# Side-chain swaps in a minibinder against a pyrophosphokinase

The target is 2-amino-4-hydroxy-6-hydroxymethyldihydropteridine pyrophosphokinase from Gammaproteobacteria.

Target sequence: MNQALVGLGSNVEAPLTQLADAYRRLSADPNITVETASSVYLSAPHGPKNQPDFYNAAISLHTTMPPEQLLKTLLSTETKMGRKRARHWGERCIDLDLLTYDRLEIASPDLVLPHPRAHQRRFVLDPLIELLGEDYLLPGTGTLQSLQAQCASQAIRVLCDFPR

Starting binder: SVEEMVRENISRIKKLLSSLSEKNRPELRKQYEDRFKEFEDFYERFAAGKLSEDEALDFNEFLKKLIHDMKEFKEEIKEEERQ

Here is the predicted structure of the unmutated complex.
Amino acid sequence: MNQALVGLGSNVEAPLTQLADAYRRLSADPNITVETASSVYLSAPHGPKNQPDFYNAAISLHTTMPPEQLLKTLLSTETKMGRKRARHWGERCIDLDLLTYDRLEIASPDLVLPHPRAHQRRFVLDPLIELLGEDYLLPGTGTLQSLQAQCASQAIRVLCDFPR
Amino acid sequence: SVEEMVRENISRIKKLLSSLSEKNRPELRKQYEDRFKEFEDFYERFAAGKLSEDEALDFNEFLKKLIHDMKEFKEEIKEEERQ
């Protein structure tokens, strides 16, 4: 069994519903066992400031799929959720990001692990600290605590429990 | 390199677009147009060599998700045509 950490994000209509739907879809996959989910965090958008705030969380899961197949499963889940709501072209309803897969470090056109931006984003680091503790080492970078300290200026807060 | 990954994925998108049948659904064509417009600034800056490495990583993530969506949509169209 391999452990993967997955980031979830939504800033469109009913973001808590999108997070819950993504959780259900991943939990229903026979090759995935979702272990834990973090609280939901509210964070400022990392782009134009006139966007809605993002609802972010992280999950820890176990899988027998290799990392490339897990990524494909995450992308397919995003696509199917977007298709369910697709009266609005270009709009995404959910982001599912593969953050880590065990301790692997990969850099290929199809897959980069750990996620190349995870160490720079409080909306990733804060949920991971909740799940794993401050001393967890993100492969190739540092402890979650040290990485979070470098992002202290990014506004974030705990919003609520993960919707089940 | 990140730049090479971006170039490869742009090439994949071009190939996927060229492989679409001439009878594209208007909704599909509009969907692609809208999504390309959201990233027009990144594309122009990349072509000009003015995209930072962090921005190129973000752009590459978008490109990978777009490619996946296009491939799944294309497969769904083929499945509908078989029925």

None of these binders has been made or assayed; all structures and effects on binding are predictions.

## E8Y

The first candidate replaces Glu8, in binder helix 1, which only grazes target Pro109. The swap is predicted to be tolerated. Tyrosine rests against the proline, and binder Arg35 gains contact with target Trp89, but neither brings a clear benefit. The starting design remains the reference.

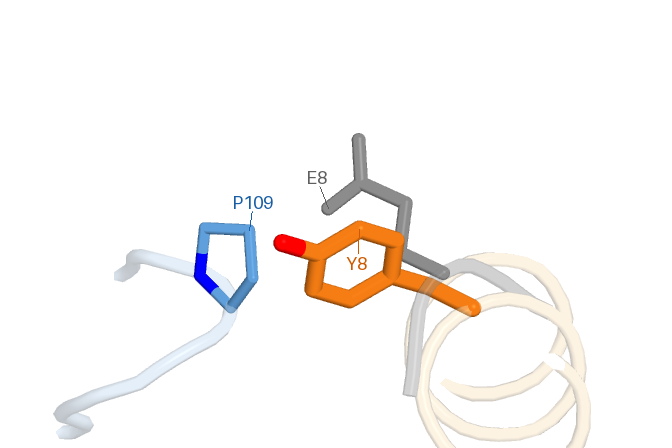
E8Y beside target Pro109, with the old side chain gray, the new one orange and target residues blue. Each close-up shows one of several predicted models, with close polar atoms joined by dashes; the text counts only contacts that most of the models share.

## K65Y

Lys65, in binder helix 3, lies against target Leu75 and forms salt bridges with Glu78, Asp95 and Asp97, close to the like-charged Arg92. Tyrosine here is predicted to weaken binding. The binder cannot be placed reliably, perhaps because a rigid ring fits poorly among these charged side chains.

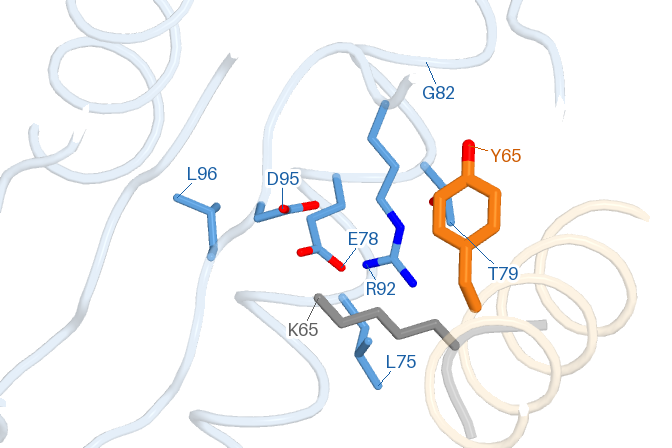
K65Y with target Leu75, Glu78, Arg92 and Asp95.

## K65W

Tryptophan next replaces the same salt-bridging lysine. This swap is predicted to be damaging. The binding geometry is again uncertain, and the two aromatic candidates together suggest limited room for bulk. Lys65 stays in the reference.

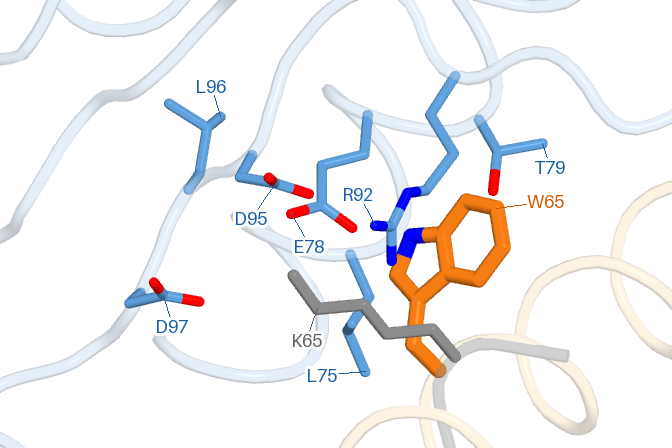
K65W laid onto the earlier design's pose, near target Leu75, Glu78, Asp95 and Asp97.

## K64R

Binder Lys64, in helix 3, makes only glancing contact with target Pro109, Asp110 and Leu111. Arginine is predicted to strengthen binding greatly, and this candidate becomes the reference. Arg64 settles against Pro109 and Asp110, while binder Asn9 gains a hydrogen bond to the Pro109 backbone. The longer side chain and its flat guanidinium group probably cover this loop better, outweighing small contact losses at binder Lys65 and Asp69.

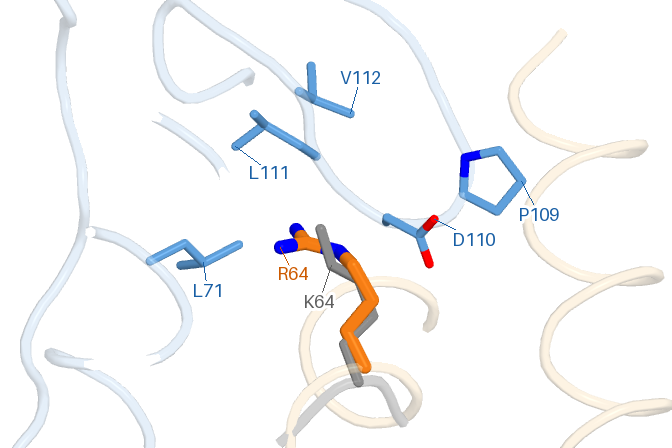
K64R with target Leu71, Pro109, Asp110 and Leu111.

## R12F

Arg12, in binder helix 1, forms a salt bridge with target Asp110. Its replacement by phenylalanine is predicted to weaken binding, so arginine stays. The ring finds no lasting partner, and binder Met5, Glu8 and Asn9 lose contacts with target Ser108 and Pro109. Despite new contacts elsewhere, helix 1 seems to need the charge pair as an anchor.

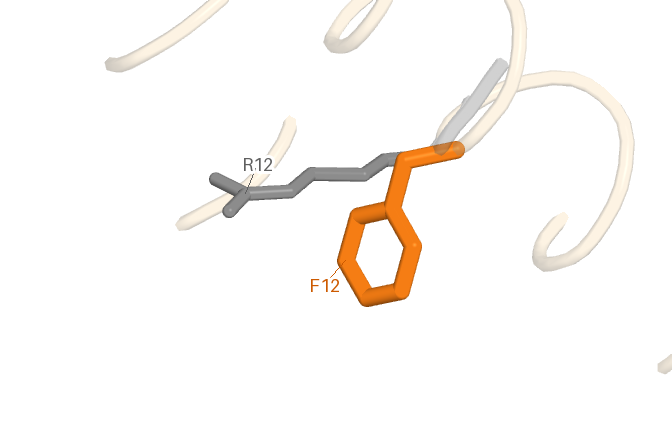
R12F, with the old binder laid onto the new pose and no target residue near enough to draw.

## E61P

Binder Glu61, in helix 3, hydrogen-bonds to target His115 while sitting near the like-charged Asp97. Proline is predicted to be severely damaging and is not retained. No dependable model of the complex emerges. Proline cannot make the side-chain hydrogen bond and probably also distorts the helix.

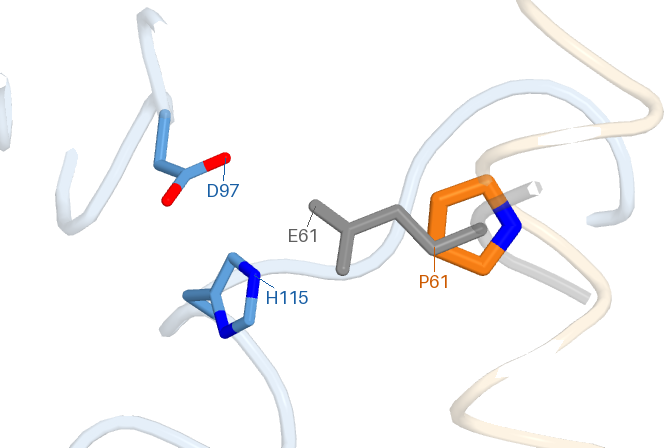
E61P with target Asp97 and His115.

## L57F

Leu57, in binder helix 3, leans on target Pro116. With phenylalanine, predicted binding is essentially unchanged. The ring keeps that contact and reaches target Val112, so this nonpolar patch appears to accept a larger group without rewarding it. The reference keeps leucine.

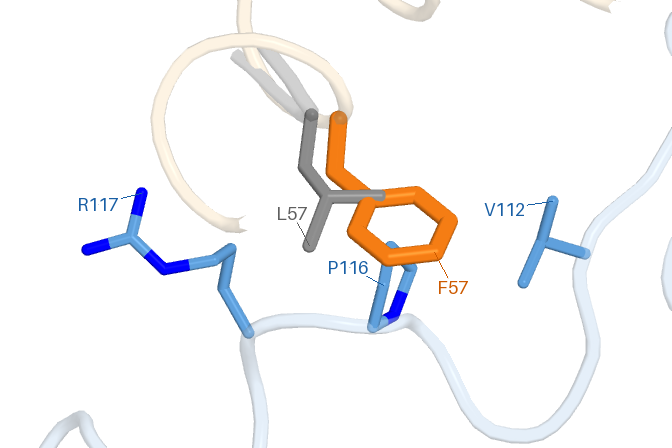
L57F with target Val112, Pro116 and Arg117.

## K65N

In the current reference, binder Lys65 touches target Leu75 and Arg92 and pairs with Glu78 and Asp95. Asparagine is predicted to be advantageous, making this candidate the reference.

Asn65 gives up the salt bridges and merely brushes Leu75. Binder Arg64 trades target Pro109 for Leu71, His68 gains a hydrogen bond to the backbone of target Lys72, and Asp58 loses its pairing with target Arg121. A short, neutral side chain may let helix 3 seat better and avoid repulsion from Arg92. The aromatic swaps therefore probably suffered from bulk more than from lost charge.

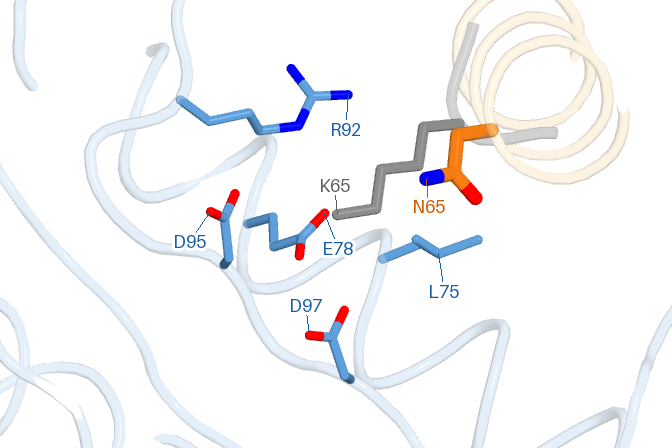
K65N with target Leu75, Glu78, Arg92 and Asp95.

## E61D

This candidate shortens binder Glu61, the hydrogen-bond partner of target His115, by one methylene. The swap is predicted to weaken binding sharply, and glutamate stays. Asp61 holds no persistent target contact, and binder Asp54 and His68 lose a salt bridge and a hydrogen bond, respectively. Since the charge is unchanged, reach to His115 is the likely requirement, which proline also fails to meet.

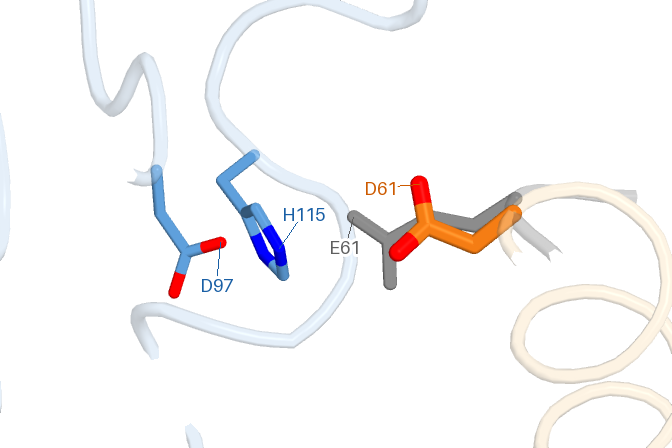
E61D with target Asp97 and His115.

## N60K

Asn60, in binder helix 3, sits at the edge of contact with target Ser108 and Pro109. Lysine is predicted to be highly damaging and is not adopted. The binder's placement becomes uncertain. Asparagine's faint contacts do not explain this, although a longer, charged side chain might crowd the loop.

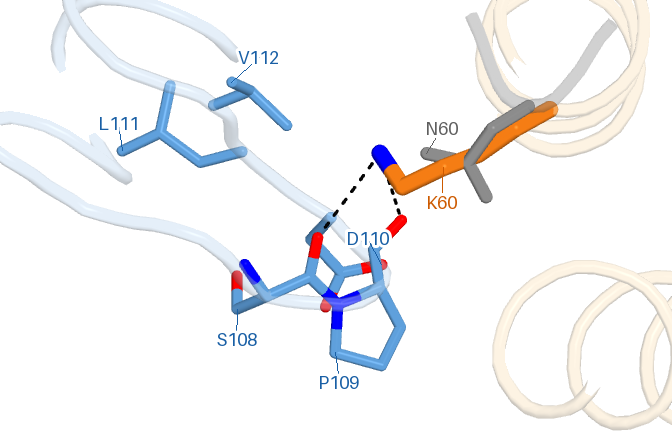
N60K beside target Ser108 through Val112.

## L57W

Tryptophan replaces binder Leu57, which rests on target Pro116. The swap is predicted to weaken binding, and leucine is kept. The indole touches target Val112, Pro116 and Arg117, but the binder shifts, and Arg117 leaves binder Asp54 to pair with Glu61. The site apparently has room for phenylalanine, whereas tryptophan pushes the interface out of position.

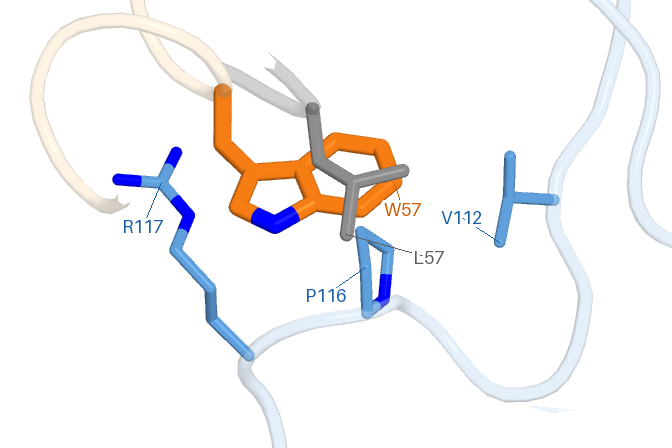
L57W with target Val112, Pro116 and Arg117.

## D58W

Binder Asp58, in helix 3, forms a salt bridge with target Arg117. Tryptophan here is predicted to weaken binding severely, leaving the reference unchanged. No reliable binding geometry is found. The lost charge pair, the added bulk or both could be responsible.

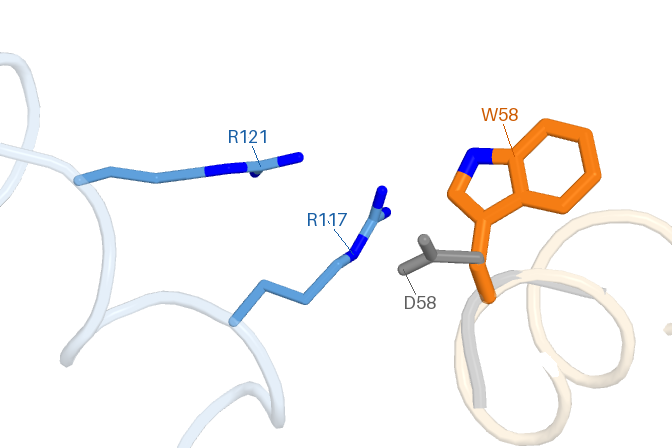
D58W with target Arg117 and Arg121.

## D54N

Asp54, early in binder helix 3, lies against target Arg117, pairs with its charge and hydrogen-bonds to Gln120. Asparagine is predicted to be tolerated. It loses the salt bridge but preserves the other contacts, suggesting that shape and hydrogen bonding matter more here than charge. With no clear gain, aspartate stays.

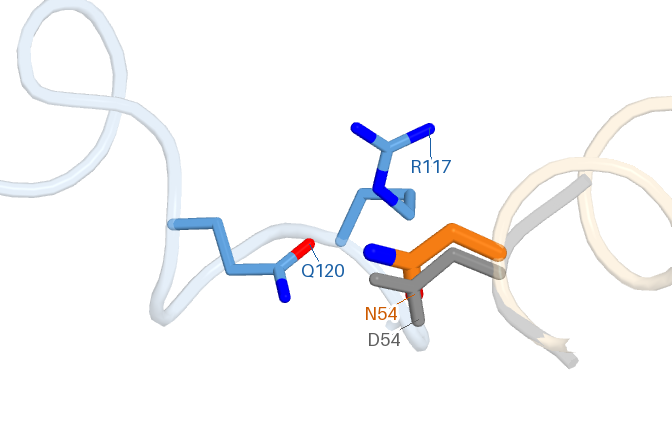
D54N with target Arg117 and Gln120.

## M5F

Met5, in binder helix 1, covers target Ala107, Ser108, Pro109 and Val112. Phenylalanine is predicted to be neutral for binding. It retains all but the Val112 contact, while binder Asn60 gains a backbone partner at target Pro109 and His68 loses its own at Lys72. Either hydrophobic side chain seems adequate, and methionine remains.

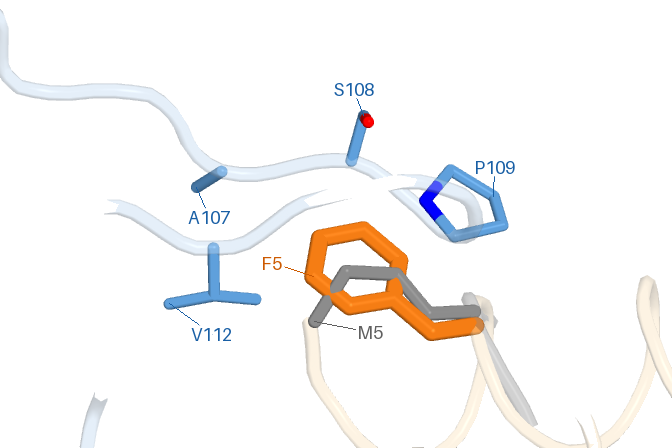
M5F with target Ala107, Ser108, Pro109 and Val112.

## Q31K

Gln31, in binder helix 2, has no consistent contact with the target. Lysine is predicted to strengthen binding, and this candidate becomes the reference. Lys31 is likewise unengaged, and binder Met5, His68 and Glu72 each shed a contact, so the interface does not explain the gain. An indirect effect on the binder's fold or overall charge is possible.

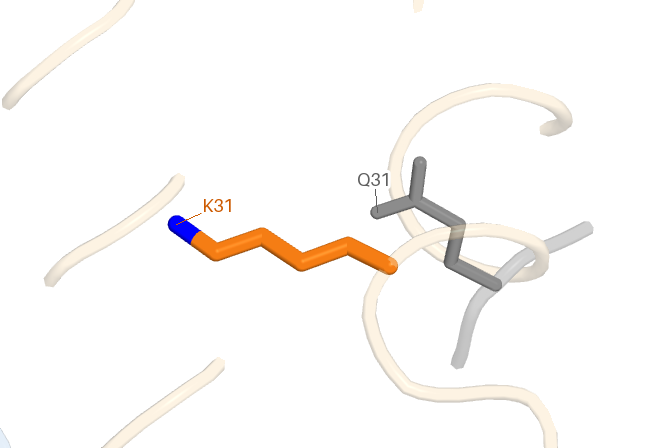
Q31K, with the old binder laid onto the new pose and no target residue near enough to draw.

## N9K

Binder Asn9, in helix 1, nestles against target Pro109 and hydrogen-bonds to its backbone. A swap to lysine is predicted to be strongly damaging, so asparagine stays. Lys9 keeps a backbone hydrogen bond and adds a salt bridge with target Asp110, whose backbone also engages binder Arg64. However, binder Met5 loses target Ala107 and Ser108, and Glu8 loses Pro109. The longer side chain probably disturbs the close fit of helix 1.

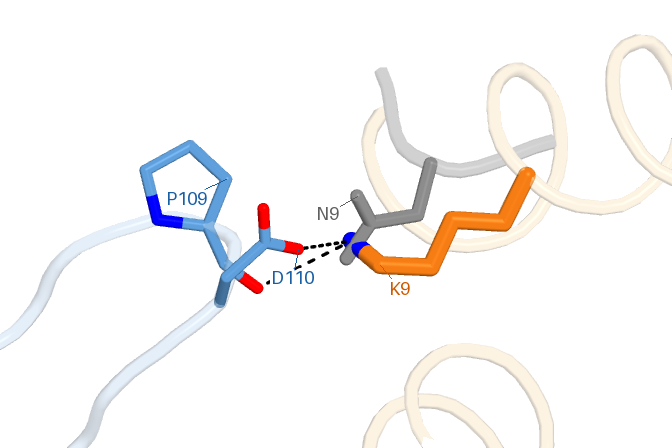
N9K with target Pro109 and Asp110.

## Final design

The best design combines K64R, K65N and Q31K. It is predicted to bind far more strongly than the starting binder, with a confidently modelled interface.

Final binder: SVEEMVRENISRIKKLLSSLSEKNRPELRKKYEDRFKEFEDFYERFAAGKLSEDEALDFNEFLRNLIHDMKEFKEEIKEEERQ

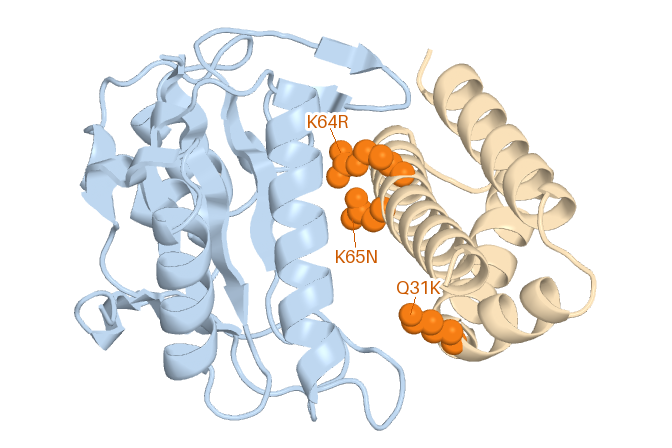
The final complex, with the target pale blue, the binder pale orange and side chains that differ from the start as orange spheres.

## What the predictions favor

Around target Pro109 and Asp110, the predictions favor a hydrophobic side chain at binder position 5, compact asparagines at 9 and 60, and arginines at 12 and 64. Near target His115, Pro116, Arg117 and Gln120, they favor glutamate's reach at 61, leucine or phenylalanine at 57, aspartate at 58, and aspartate or asparagine at 54.

Beside target Leu75, small, neutral asparagine is preferred at binder position 65, and away from the interface lysine is preferred at 31. Binder His68, Asp69, Glu72 and Glu76 add polar contacts with target Ser76, Thr79 and Arg83, although these positions are not varied.

The swaps to avoid are aromatics at 65, phenylalanine at 12, tryptophan at 57 or 58, lysine at 9 or 60, and proline or aspartate at 61. Overall, the predictions appear to reward side chains of the right length and size more consistently than extra contacts or salt bridges.